User: The target is a DUF302 domain-containing protein: MTYHFSTAMNGPFEDAVEATKAMLKQHGFGVLTSIDVQTTLKEKLGVDFRPYRILGACNPQMAYKALQAEDKIGTMLPCNVILQDRGDGTIEISAVDPVASMQAIDNPALGEVAQKVREQLKAVIDGIAAMVR

The starting nanobody, numbered sequentially, is: QVQLQESGGGLVQPGGSLRLSCAASGFTFRVFVESWVRQAPGEGREWVSSIHQTSGAAYYADSVKGRFTIARDNVKNTLYLLMDSLKSDDTAVYYCARLGESPYEEGALYWGQGTQVTVSS

Predicted starting complex, target first:
């Protein structure tokens, strides 16, 4: 079972981050958090890591519905969209599939929200793929 | 609302040249990526070229590299695709696309209507 949707675009890395944020906004997501994994690993462990960014994406209406349906769902929010520099001249972008990630939660009311967010996140990835290679 | 309109297409012989233009109207706060994408009859869309605003970097599909040039005129708010050494395989409808930011609009992605390029002897 695949838990993500992925595509790639040309760099530089920070251009890809900004394009991804713009495409998220196109589809109703705000970016609430941004984690610079490369810098964090350098600071905490002293290791070199590839450029890697974790964006916490949130559609407020969908998040509200999810919180009403499942009071502990915040442990699975926000939905992550990541970017990483693969070293081959491209930046890979991956969005979580919330239907796959939330399988352990036995709550039918949540299933409808998860399916809608899945469709929206897939549309983000497809929109990036349509613009660039 | 932002609208994109392509022009400059037409019928040209193999080996010929064309310049496509994509004029934008309406307000755009920031432009992150602009692209040319083409669709030949009976085929899916094929990415041709992109230009990134922040870095100024331009990228090309292998099939057009060395023959096509993407350029932007910021004063005219116009994107160009300069096409040289045209081949019959370049026959397609060419679309421009813009990924940009507006604080007052829900959309960030805009597509033009397309312009036909036909390379035929």
């Amino acid at each position: 079972m695949t838990y993500h949707f992925s595509t790639a675009m040309n760099g530089p890395f920070e251009d890809a981050v900004e394009a991804t944020k713009a495409m998220l906004k196109q589809h109703g997501f705000g970016v609430l958090t941004s984690i610079d994994v490369q810098t964090t690993l350098k600071e905490k462990l002293g290791v070199d890591f590839r450029p890697y960014r974790i964006l916490g994406a949130c559609n407020p209406q969908m998040a509200y519905k999810a919180l009403q349906a499942e009071d502990k769902i915040g442990t699975m929010l926000p939905c992550n969209v990541i970017l990483q520099d693969r070293g081959d001249g491209t930046i890979e972008i991956s969005a979580v599939d919330p239907v796959a990630s939330m399988q352990a939660i036995d709550n039918p009311a949540l299933g409808e929200v998860a399916q809608k967010v899945r469709e929206q996140l897939k549309a983000v990835i497809d929109g990036i793929a349509a613009m660039v290679r | 609302q932002v609208q994109l309109q392509e022009s400059g297409g037409g019928l040209v012989q193999p080996g010929g040249s064309l310049r496509l233009s994509c004029a934008a109207s309406g307000f755009t706060f920031r432009v992150f990526v602009e692209s040319w994408v083409r669709q030949a009859p009976g085929e899916g869309r094929e990415w041709v070229s992109s230009i990134h605003q922040t870095s100024g970097a331009a990228y090309y599909a292998d099939s057009v590299k060395g023959r096509f040039t993407i350029a932007r005129d910021n004063v005219k708010n116009t994107l160009y695709l300069l096409m040289d050494s045209l081949k019959s395989d370049d026959t397609a409808v060419y679309y421009c696309a813009r990924l940009g930011e507006s604080p007052y609009e829900e959309g960030a992605l805009y597509w033009g209507q397309g312009t036909q390029v036909t390379v035929s002897s």

Advisor: Every structure and outcome here reflects a computed view of the interface, not a measurement.

User: The binder's His52 hydrogen-bonds to the target's Asp15 and Gly11 backbone. True or false: H52F would boost affinity.

Advisor: True, predicted affinity goes up, making this variant the incumbent, the design later changes build on. Phe52 gives up both bonds but lies against target Met9, Asn10, Gly11, Asp15 and Val132. Broader, partly hydrophobic packing probably outweighs the loss.

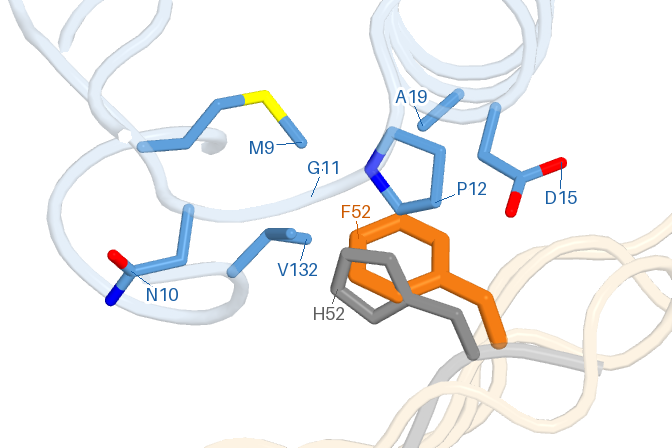
H52F near target Met9, Asp15 and Val132, with the old side chain gray, the new one orange and target residues blue. Here and below, any dashes link polar atoms that lie close in one sampled model; the text goes by what most predictions agree on, which may be fewer bonds.

User: Binder Ser50 only grazes target Met131, Val132 and Arg133. Give a verdict on S50Q: tighter, looser, or the same?

Advisor: Looser, as modelled. Gln50 hydrogen-bonds to target Asn10 and meets Val132, but binder Phe52 loses its own Val132 contact. The longer side chain may crowd its neighbor.

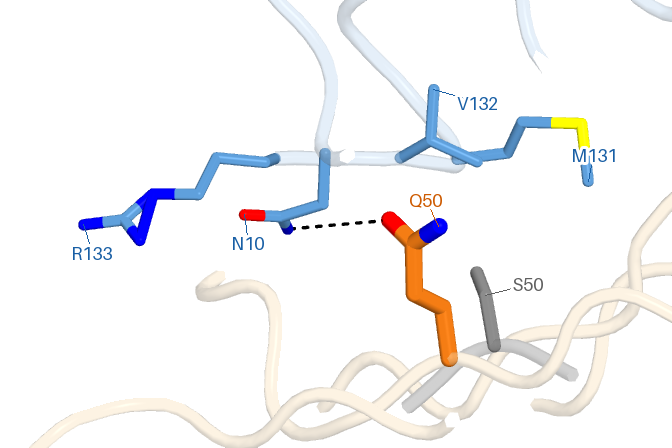
S50Q beside target Asn10 and Val132.

User: Binder Leu109 touches target Met23, Gln26 and Met131, and its backbone hydrogen-bonds to Gln26. Tighter or looser after L109I?

Advisor: Looser, by prediction. Ile109 touches the same residues, but the backbone bonds from binder positions 108 and 109 to Gln26 disappear. Branching close to the backbone probably shifts this stretch of CDR3.

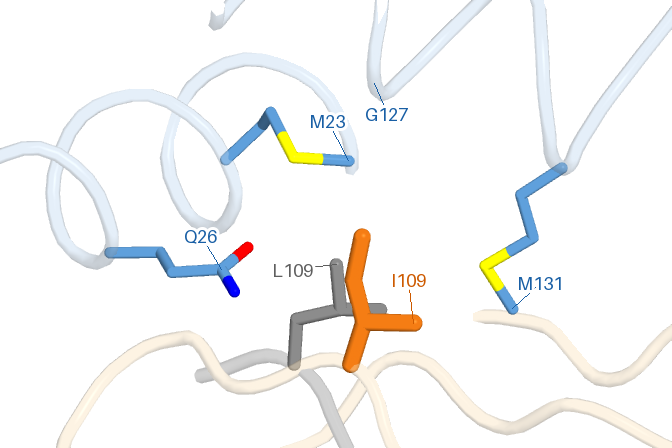
L109I among target Met23, Gln26 and Met131.

User: Next to Leu109, binder Ala108 touches target Ala22 and also bonds to Gln26. Does A108Y+L109V gain or lose affinity against the incumbent?

Advisor: It loses a great deal of predicted affinity. No reliable bound arrangement emerges, so contacts cannot explain the result. Tyrosine's bulk, valine's branching or both could be responsible.

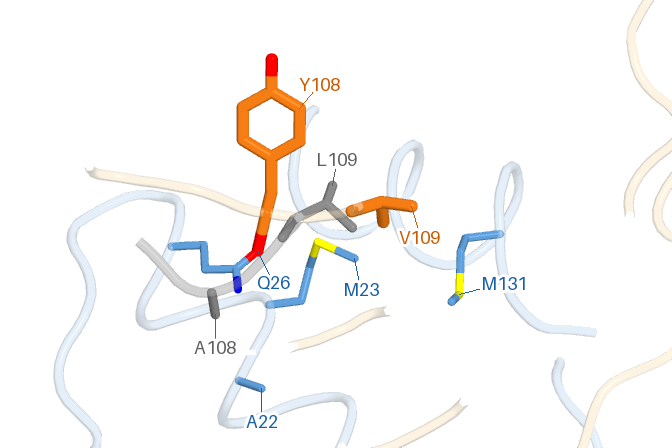
A108Y+L109V with target Ala22, Met23 and Gln26.

User: Binder Ser35 and Ala97 both touch target Met131, with Ser35 hydrogen-bonding to its backbone. True or false: S35W+A97M would raise affinity.

Advisor: False; computed affinity falls sharply. Trp35 contacts target Ala130 and Met131, bonding to the Ala130 backbone instead, while Met97 finds no lasting partner. Two large residues may overfill the space around Met131, though this step cannot separate their effects.

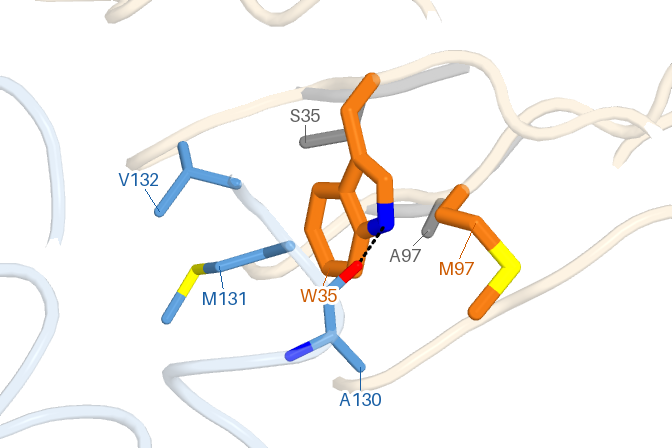
S35W+A97M near target Ala130 and Met131.

User: Back to binder Ser50, which skims the target's Met131 to Arg133 tail. What is the verdict on S50W?

Advisor: Far looser, in the prediction. Trp50 hardly reaches Met131, and binder Val33 and Phe52 both lose target Val132. As with glutamine, there seems to be too little room for a larger residue.

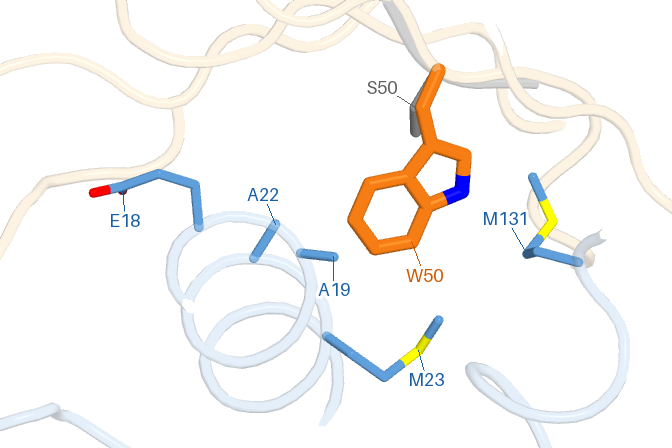
S50W, with the old binder laid onto the new pose, near target Ala19, Ala22 and Met131.

User: Binder Leu99 nestles against target Ala19, Ala22, Met23 and Met131. Tighter or looser after L99W?

Advisor: Much looser binding is expected, with no trustworthy pose to inspect. Leucine presumably fits this hydrophobic patch on the target's helices, where tryptophan would be too large.

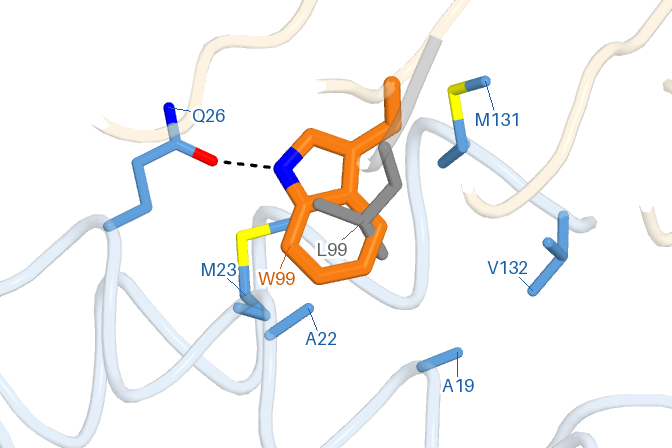
L99W among target Ala19, Ala22, Met23 and Met131.

User: Binder Ser55 hydrogen-bonds to target Asp15, and binder Ala97 touches target Met131. Does S55F+A97N gain or lose affinity?

Advisor: It is predicted to lose heavily, and its placement on the target is uncertain. Phenylalanine removes a bonding hydroxyl, while asparagine brings polarity to a nonpolar contact. Either might hurt.

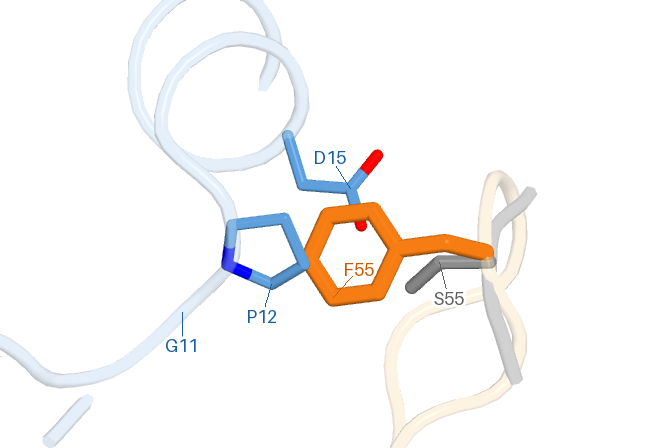
S55F, with the variant laid onto the earlier design's pose, beside target Pro12 and Asp15.

User: Binder Tyr59 rests on the target loop of Asn10, Gly11 and Pro12. True or false: Y59Q would boost affinity.

Advisor: False; modelled affinity drops steeply. Gln59 keeps only Asn10, and binder Phe52 loses Asn10 and Gly11. The tyrosine ring probably provides a broad surface that seats CDR2 against this loop.

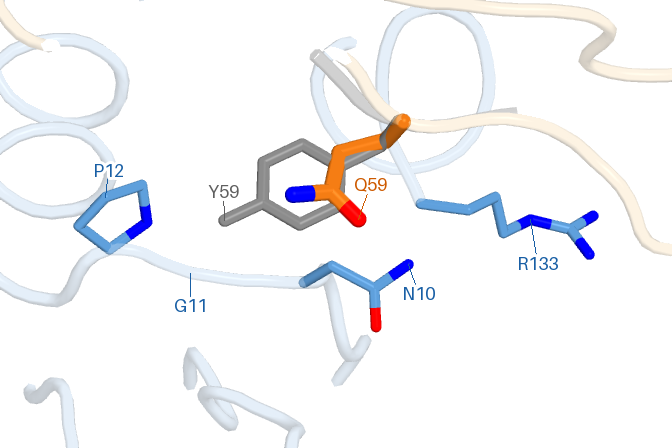
Y59Q beside target Asn10, Gly11 and Pro12.

User: And the verdict on Y59L, which replaces that same loop-contacting ring with leucine?

Advisor: Far looser again, by prediction. Leu59 reaches target Asn10 and Gly11 but misses Pro12, and binder Phe52 slips as before. Hydrophobicity alone apparently cannot replace tyrosine's shape and reach.

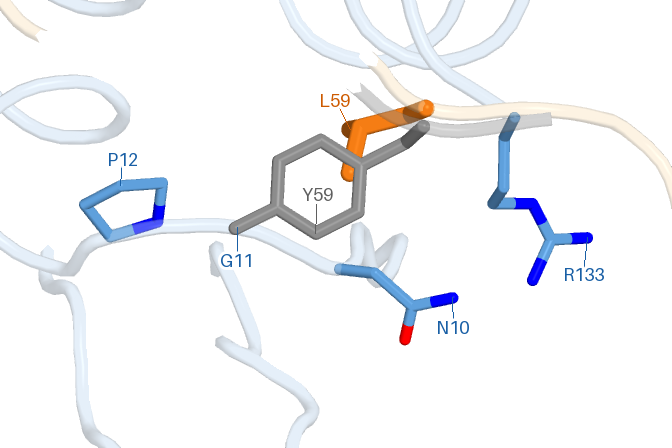
Y59L beside target Asn10, Gly11 and Pro12.

User: Binder Arg30 just brushes target Glu18. Tighter or looser after R30Y?

Advisor: Neither, really: predicted binding is about level, so Arg30 stays. Tyr30 makes no consistent target contact, suggesting that this position lies outside the working interface.

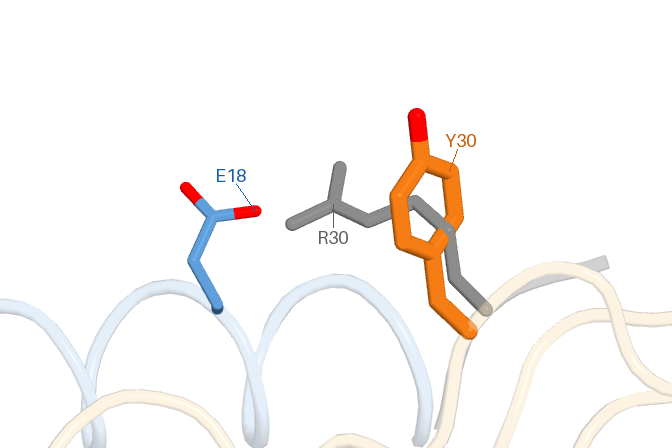
R30Y with target Glu18.

User: Binder Ala97 touches target Met131. Does A97V gain or lose affinity?

Advisor: Neither; computed affinity is roughly conserved, and the incumbent keeps alanine. Val97 still meets Met131, although binder Trp111 no longer does. A small nonpolar enlargement seems tolerable without adding anything.

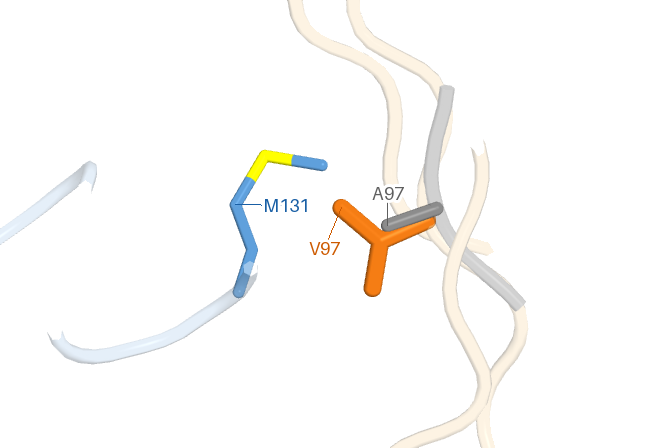
A97V next to target Met131.

User: Binder Val33 contacts target Met131 and Val132, while binder Gly107 scarcely reaches target Gln26. True or false: V33M+G107A would improve affinity.

Advisor: False; expected affinity goes down. Met33 trades target Val132 for Met9, and Ala107 meets target Ala22. Meanwhile, binder Ala108 loses Ala22 and its bond to Gln26, and binder Phe52 loses Val132. The new contacts may displace more useful ones, but neither change is tested alone.

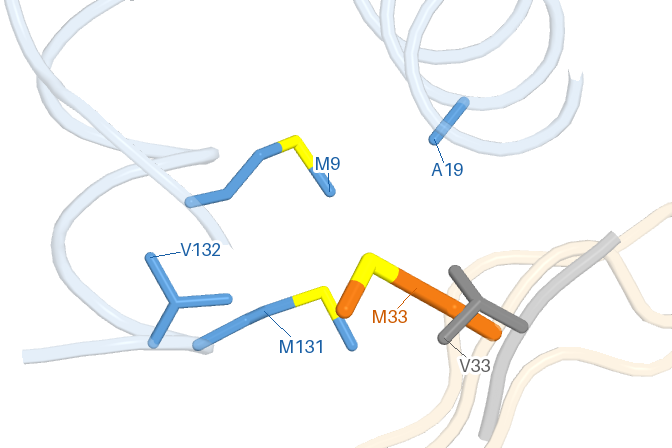
V33M among target Met9, Met131 and Val132.

User: Binder Thr54 makes only glancing contact with target Asp15. Your verdict on T54R?

Advisor: Tighter, as predicted, and the change joins H52F in the incumbent. Arg54 lies against Asp15 and forms a salt bridge with it. A long, positive side chain likely suits this acidic stretch of helix.

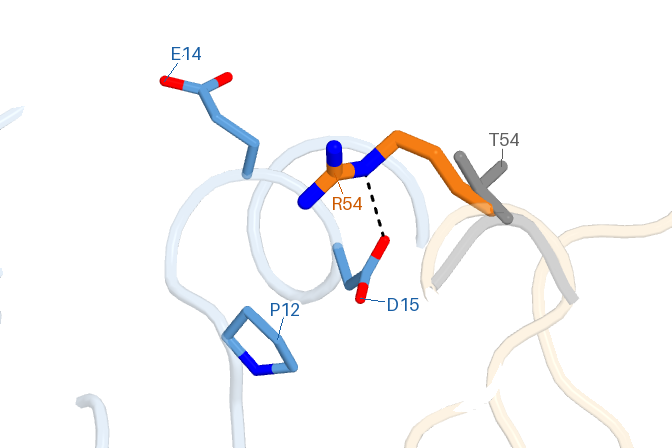
T54R near target Glu14 and Asp15.

User: Binder Phe32 leans on target Glu18 and Ala22, and binder Glu105 grazes target Lys25. Tighter or looser after F32K+E105G?

Advisor: Tighter in the model, so both changes are kept. Lys32 forms a salt bridge with Glu18, while Gly105 remains marginal. Binder Glu101 now meets Ala22 and Lys25, though it also nears the like-charged Glu18. Charge pairing and a more flexible CDR3 could each help; this step does not distinguish them.

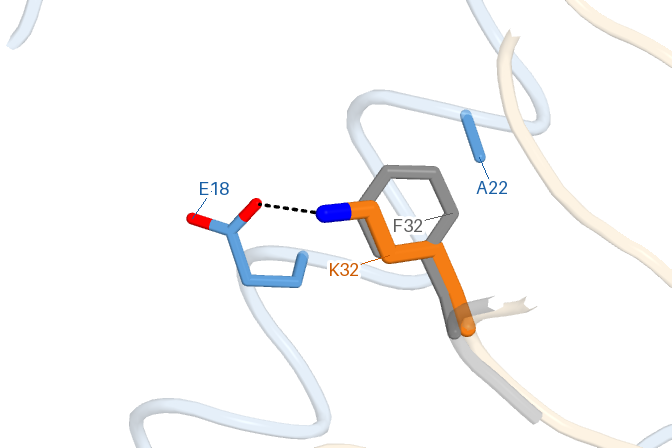
F32K beside target Glu18 and Ala22.

User: Which design ranks highest overall?

Advisor: H52F+T54R+F32K+E105G, which ranks far above the start and has a confidently predicted interface: QVQLQESGGGLVQPGGSLRLSCAASGFTFRVKVESWVRQAPGEGREWVSSIFQRSGAAYYADSVKGRFTIARDNVKNTLYLLMDSLKSDDTAVYYCARLGESPYGEGALYWGQGTQVTVSS

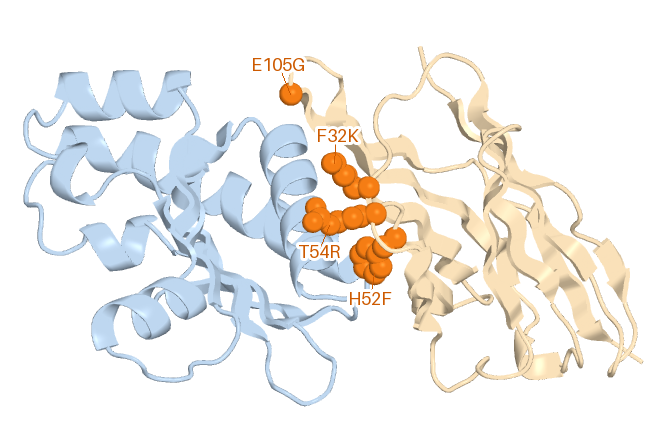
The whole final complex, with the target pale blue, the binder pale orange and side chains differing from the start as orange spheres.

User: What does this target want from a binder?

Advisor: The predictions favor a snug nonpolar fit around target Met131, supplied by binder Ala97, Leu99, Leu109 and Trp111, with both leucines also covering target Met23. Hydrogen bonds frame this core: binder Ser35 to the Met131 backbone, and the binder backbone at 108 and 109 to target Gln26.

Along the target's Met9 to Pro12 stretch, they favor the aromatic rings of binder Phe52 and Tyr59. Facing target Glu14, Asp15 and Glu18, they favor positive or hydrogen-bonding partners: binder Arg54, Ser55 and probably Lys32, which is only tested alongside Gly105. In the final model, Arg54 lies against Glu14 and Asp15 without a clear salt bridge.

They argue against enlarging binder Ser50, putting tryptophan at 99, using beta-branched residues at 109, or swapping Tyr59 for glutamine or leucine. Adding bulk at 35 and 97 together also fares badly, consistent with a core that has little room to spare.